The target is a thiol:disulfide oxidoreductase from Geomicrobium.

Target sequence: MKLAPSFSLYNPVTNTYHSLEDYAGSPLLLTFWASWCPDSQIDLDKKTRLYEQLTTTGLHMLFVNVVGREREEGAGEKLMNTLGNPVPYVLDNQLDTYRAYRCEGVPSTFIIDRESKIVKTFGDTEDFTVIMKHLVPYIR

Starting binder sequence: DDEFERYVRILREELRASRSRKTRRLLRSFLDELEERKRTESEESIVRQAELFVRIYKEFFANQ

The predicted pose of the binder on its target:
């Protein structure tokens, strides 16, 4: 497994930056998404419910809005505000992190282990149930 | 040991009861992978994995 590409991205809800290093020592479920994408919306809803179930397990989740894939300025922020900002999210610098992670569409999901290594990658066609099965062994 | 067997029993009962091909594949695959991990991982880790999966399964699949 290889180290995940680094990032330092803005969270507009907290007005802070999140970096990959902030998650070292804990498993991270990282999701790239765009607001116009119905598959992204379904995926985010399910992951939000998962987040609430697993908040005490040490699992971290971070949603990355792929600003360079958005169709209207601020659309990702509007969607998250409509949902009540249930899970931390950050704004990509256009496509920079999306490309660094070699995403081939949205949603894209990465399981990053406690040593900041990508242990599983899931594209936009992967079923939520498969993602969840693979996540379980990395939650300590 | 009793905790592990309890969670496995819950999942096996769900496997037997499910009419969904997709759900049966998920449950069977997880049970098989858990048994394989039991050979190399601590009992504490295996119990935790079983517990978490049961919790996730009930949240997302039991009422589907």

All structures and binding outcomes here are computed by a model, and none has been measured.

The first design makes the swap E44A in the binder's helix 3, where E44 has no lasting contact with the target. Predicted binding is essentially unchanged, so the starting sequence remains the current lead. The alanine does not engage the target either, which suggests that this charge matters little to the interface.

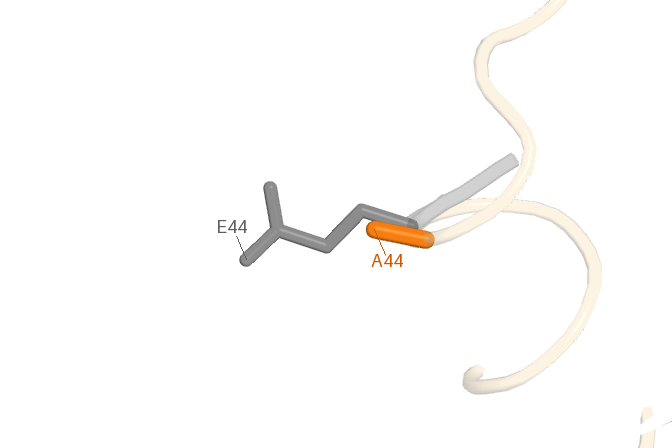
E44A, with no target residue near enough to draw; close-ups show old side chains in gray, new ones in orange and target residues in blue. In every panel, a dashed line is a polar contact in that particular model; the text goes by what most predictions agree on, which may be fewer bonds.

The next design combines F30W and R37P in helix 2 with R55K and F60L in helix 3. F30 rests on the target's K133 and V136, R37 lies against its P137, R55 grazes its Q53, L54 and T57, and F60 nestles among its K46, R49, L50 and F128. The design comes out far behind in the prediction and is dropped. It cannot be placed reliably on the target, so the new contacts are unknown. Proline may disrupt helix 2, and leucine may underfill the space of the F60 ring, but neither effect is isolated.

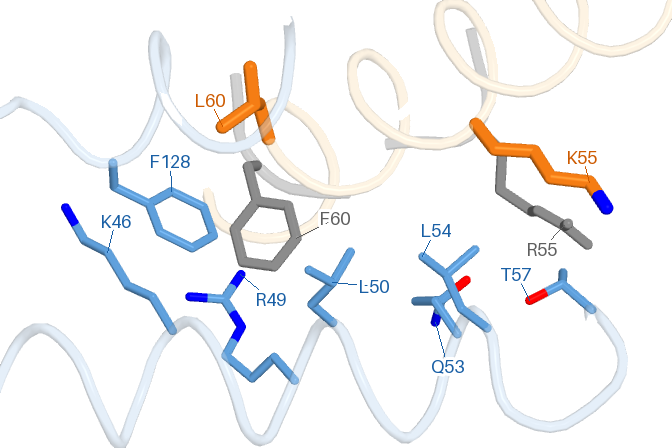
F60L and R55K, laid onto the earlier pose, with target K46, R49, L50, Q53, L54, T57 and F128.

L52H and R55S come together in helix 3. L52 sits against the target's hydrophobic L54, V136 and I139, while R55 only brushes the surface. The pair is predicted to impair binding, and the current lead stays. No dependable pose emerges, though a polar histidine is plausibly a poor partner for three aliphatic side chains.

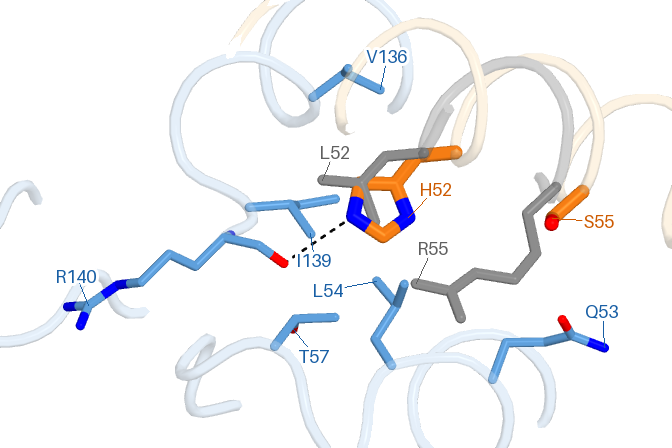
L52H and R55S beside target Q53, L54, T57, V136, I139 and R140.

R55H alone replaces the arginine that skims target Q53, L54 and T57. This design comes out about level with the current lead and is not kept. The histidine holds no stable contact, so the arginine's light touch appears dispensable. That hints that the earlier losses owe more to the swaps that accompany R55K and R55S.

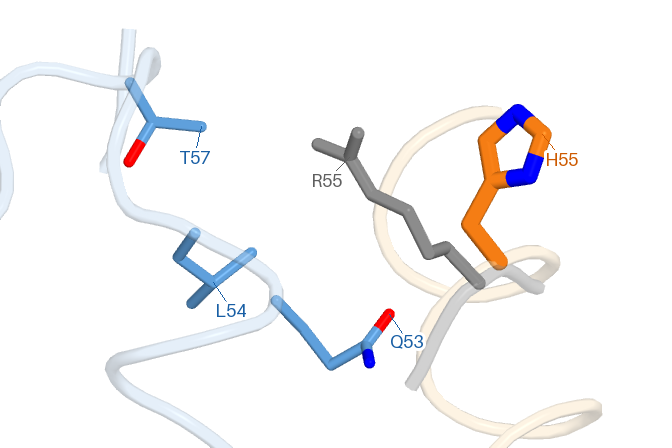
R55H near target Q53, L54 and T57.

Q49L changes a helix 3 glutamine that lies against target V136 and P137. The result is expected to be a much stronger binder and becomes the current lead. The binder shifts on the target, and its L49 settles on target I139. Binder K22 gains contact with target T129 and V130, and binder R25 with target K133. In exchange, K133 loses its hydrogen bond, packing and salt bridge with binder S29, F30 and E33, respectively. A hydrophobic pairing of leucine with isoleucine, along with the new seating, seems to outweigh those losses.

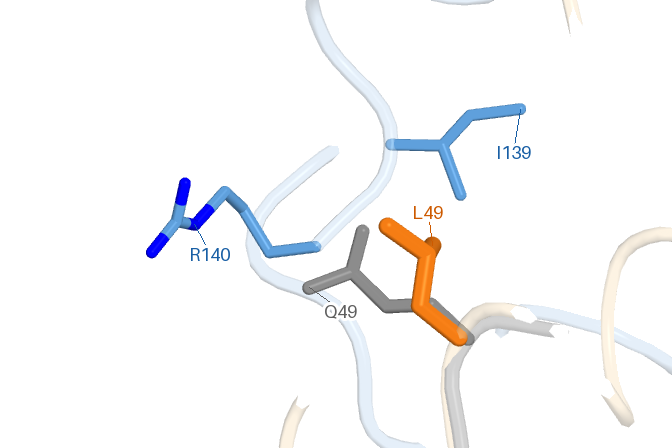
Q49L with target I139 and R140, the old binder laid onto the new pose.

Further along helix 3, I56Y replaces an isoleucine that contacts target L50 and M132. The swap is predicted to impair binding severely and is discarded. Tyrosine keeps both partners and also reaches target F128, but the pose moves. Binder R37 and R48 gain hydrogen bonds to the backbone of target V136 and T56, while binder K22 loses its salt bridge to target D127 and its contact with T129. The larger ring probably fits only by levering the binder away from that part of the site.

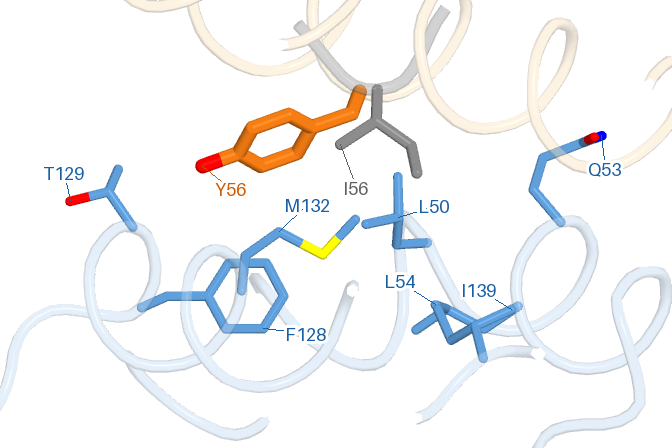
I56Y among target L50, Q53, L54, F128, T129, M132 and I139.

Another helix 3 design carries F53V, E59W, F60Q and F61S. Binder F53 covers target V136 and I139, and E59 holds target R49 through a salt bridge and a backbone hydrogen bond. F60 sits among the target's K46, R49, L50 and F128, and F61 meets its F128, T129 and M132. In the prediction this design falls far behind, with no trustworthy pose, and it is set aside. Removing three phenylalanines and a charge pair likely strips away much of the interface, although the share of each swap is unknown.

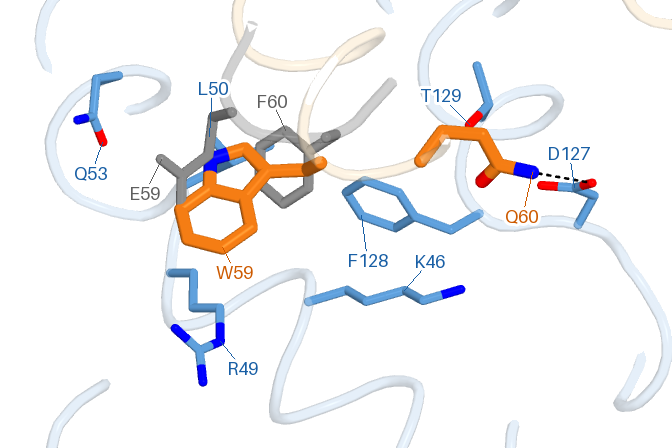
F60Q and E59W with target K46, R49, L50, Q53, D127, F128 and T129.

L52I alters the shape of a binder side chain that now touches target Q53, L54 and I139. Expected binding hardly moves, and the current lead keeps its leucine. Isoleucine only skims target L54, T57, I139 and R140. Binder R55 gains a hydrogen bond to the backbone of target Q53, while binder R37 and F61 lose contact with target R140 and M132. The position seems to tolerate either aliphatic shape, perhaps because the gains and losses offset each other.

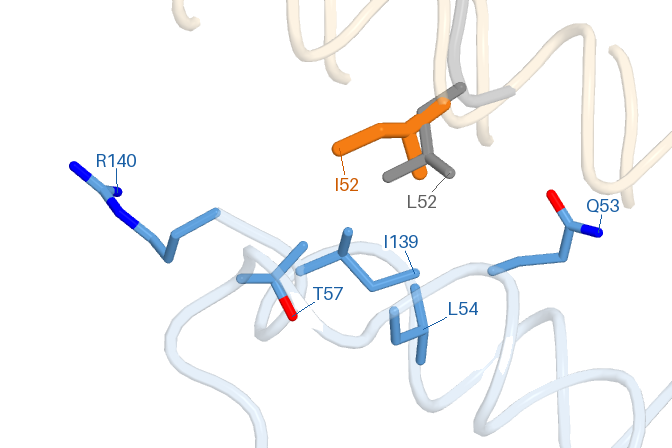
L52I beside target Q53, L54, T57, I139 and R140.

E33R in helix 2 is paired with K58F in helix 3. E33 leans on target V136, and K58 has no regular partner on the target. The pair is predicted to improve binding, and both swaps enter the current lead. R33 lies along target V136 and P137 and hydrogen bonds to the backbone of P137 and I139, while binder R37 gives up its own bond to the P137 backbone. Arginine's reach and its ability to donate to backbone carbonyls may explain the gain, despite the nearby positive charge of target R140. F58 makes no lasting contact, but a contribution from it cannot be excluded.

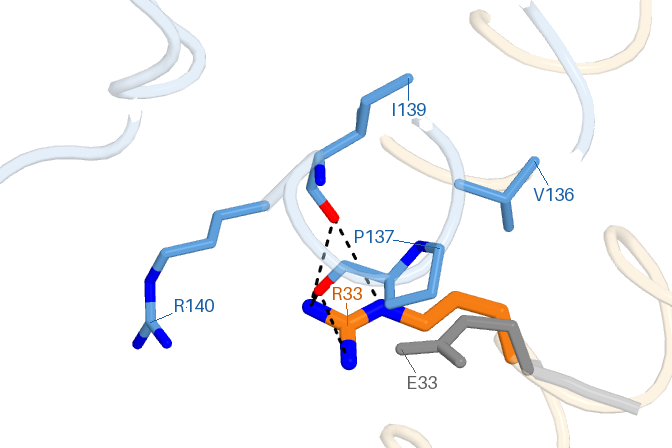
E33R with target V136, P137, I139 and R140.

S29M in helix 2 then joins L49Y, E59D and F60L in helix 3. S29 touches target V136, L49 rests on target I139, E59 pairs with target R49, and F60 occupies its site by target L50 and F128. A much weaker binder is expected, so none of these swaps is carried forward. The model finds no convincing placement. Bulkier residues at binder positions 29 and 49 could crowd the interface, while smaller ones at 59 and 60 could fall short of their partners.

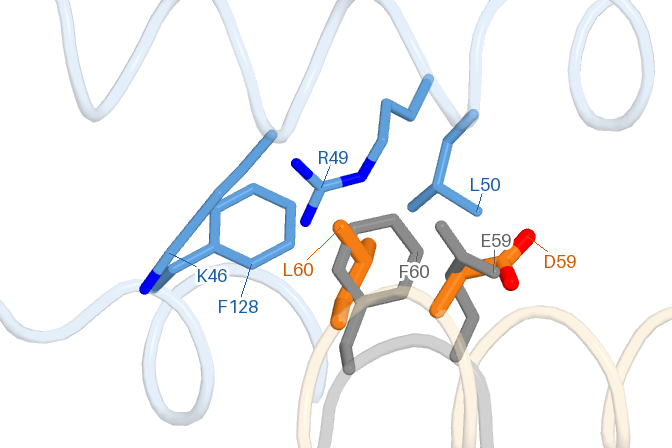
F60L and E59D with target K46, R49, L50 and F128.

The following design brings together K22R, S29T, F53M and E59D. K22, in helix 2, forms a salt bridge with target D127 and lies against T129 and V130. Binder S29, F53 and E59 meet target V136, I139 and R49, respectively. The combination lands far behind the current lead in the prediction and is dropped. R22 keeps the salt bridge but loses target V130, and T29 adds contact with target K133 as binder R25 leaves it. M53 merely grazes target V136. D59 hydrogen bonds with target R49 and Q53 but lacks the salt bridge. The lost aromatic packing and charge pair are plausible causes, though neither is tested alone.

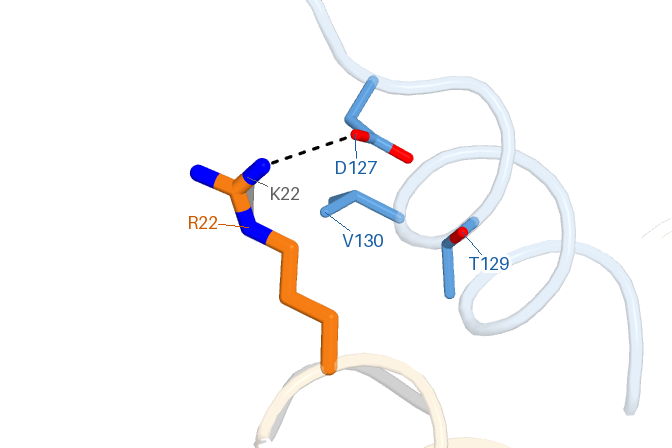
K22R beside target D127, T129 and V130.

S29A, F30M and R37M in helix 2 are tried with S45K in helix 3. S29 and F30 both touch target V136, R37 lies against the like-charged target R140, and S45 has no consistent contact. This design comes out ahead in the prediction and becomes the current lead, with all four swaps. A29 and M30 stay on V136, which binder F53 now also reaches, and M37 and K45 both contact R140. A closer nonpolar fit around V136 may be responsible. Charge relief is a less clear explanation, since K45 puts a positive charge back beside R140.

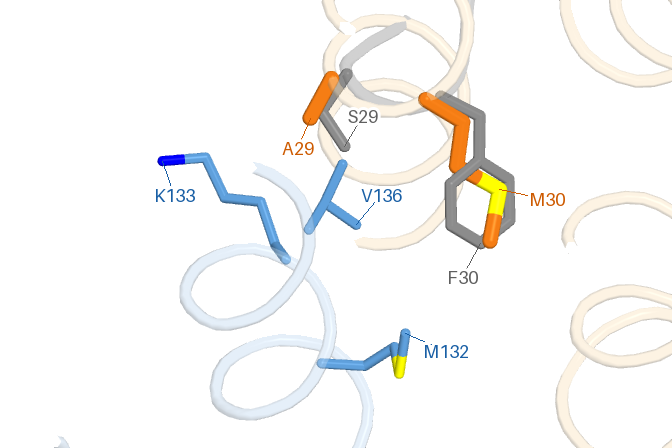
S29A and F30M with target M132, K133 and V136.

R21P and R25E change the early part of helix 2, where R21 has no steady partner and R25 rests on target K133. Binding is predicted to stay about the same, and neither swap is kept. P21 stays off the target, while E25 forms a salt bridge with K133. Such a pair may gain little if it competes with surrounding water.

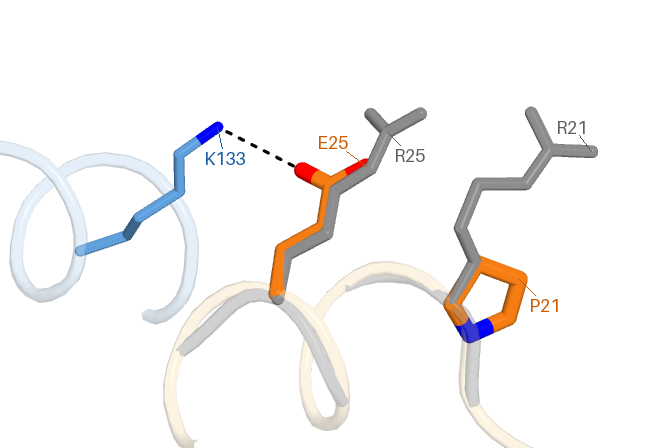
R25E and R21P with target K133.

E35D in helix 2 and S42P in the following loop replace binder residues that do not normally touch the target. The prediction puts the design level with the current lead, which stays. Neither new residue engages the target, which probably explains the result, although binder R33 now sits near the like charge of target R140.

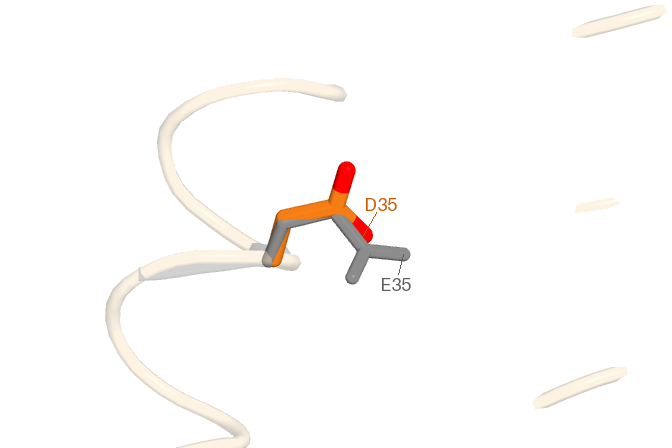
E35D, with no target residue close enough to be shown.

S20N, in the loop before helix 2, is combined with R25E. S20 has no lasting target contact, and R25 lies on target K133. The design is expected to bind about as well as the current lead and is not adopted. N20 finds no partner, E25 makes a salt bridge to K133, and binder M30 slips off target V136. These changes appear to be small or to cancel.

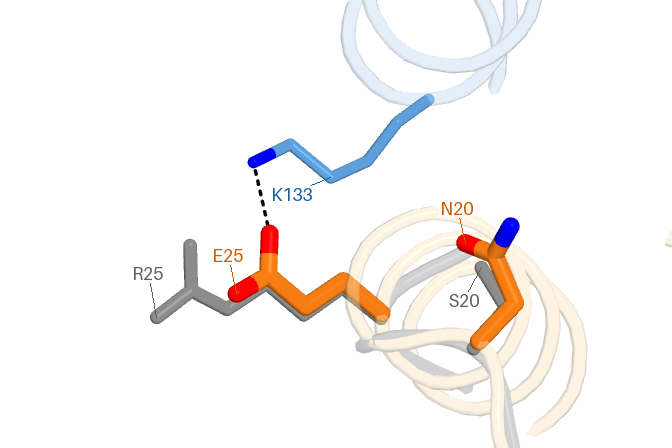
R25E and S20N with target K133.

R25E by itself reverses the charge of the binder residue resting on target K133. Predicted binding shows no real change, and the current lead stands. The salt bridge forms again, so complementary charge at this spot seems to be worth no more than the arginine's packing.

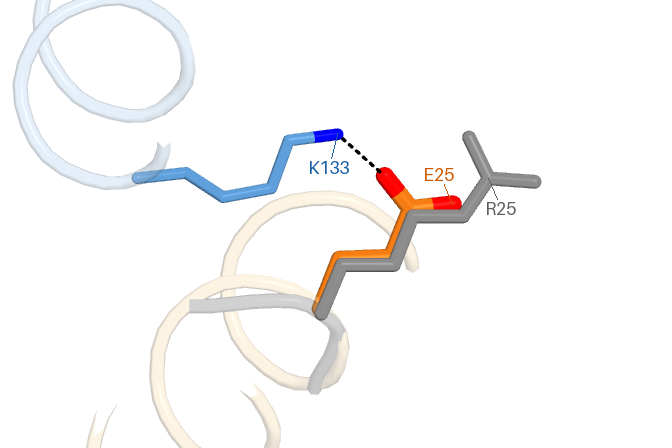
R25E beside target K133.

The best design overall carries S29A, F30M, E33R, R37M, S45K, Q49L and K58F. It is expected to be a much stronger binder than the start, and its interface is modelled with confidence.

Final binder sequence: DDEFERYVRILREELRASRSRKTRRLLRAMLDRLEEMKRTESEEKIVRLAELFVRIYFEFFANQ

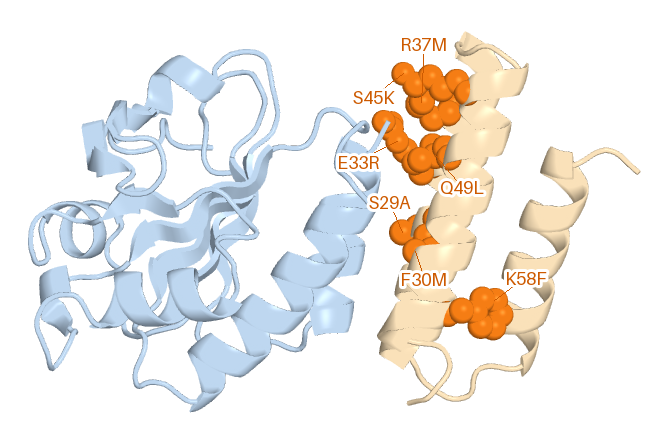
The final complex, with the target in pale blue, the binder in pale orange and side chains that differ from the start as orange spheres.

The predictions favor a binder that covers the target's V136 and I139 with nonpolar side chains. Leucine at binder position 49 is the clearest case, as the only swap that improves predicted binding alone. It is backed by F53, a small A29 and a flexible M30, with leucine or isoleucine nearby at 52. Arginine at 33, bonding to the backbone of target P137 and I139, and methionine at 37, against target R140, also belong to favored combinations. Across the rest of the site, the favored designs keep I56 on target L50 and M132, L26 on target T129, M132 and K133, and the rings of F60 and F61 around target F128. Salt bridges from K22 to target D127 and from E59 to target R49 flank this patch.

The predictions argue against a bulky tyrosine at binder position 56. With less certainty, because the swaps come in groups, they also disfavor removing the phenylalanines at 53, 60 and 61, shortening E59, placing histidine at 52 or putting proline at 37. An extra salt bridge to target K133 brings no predicted gain, and neither do the swaps tried away from the interface at binder positions 20, 21, 35, 42 and 44.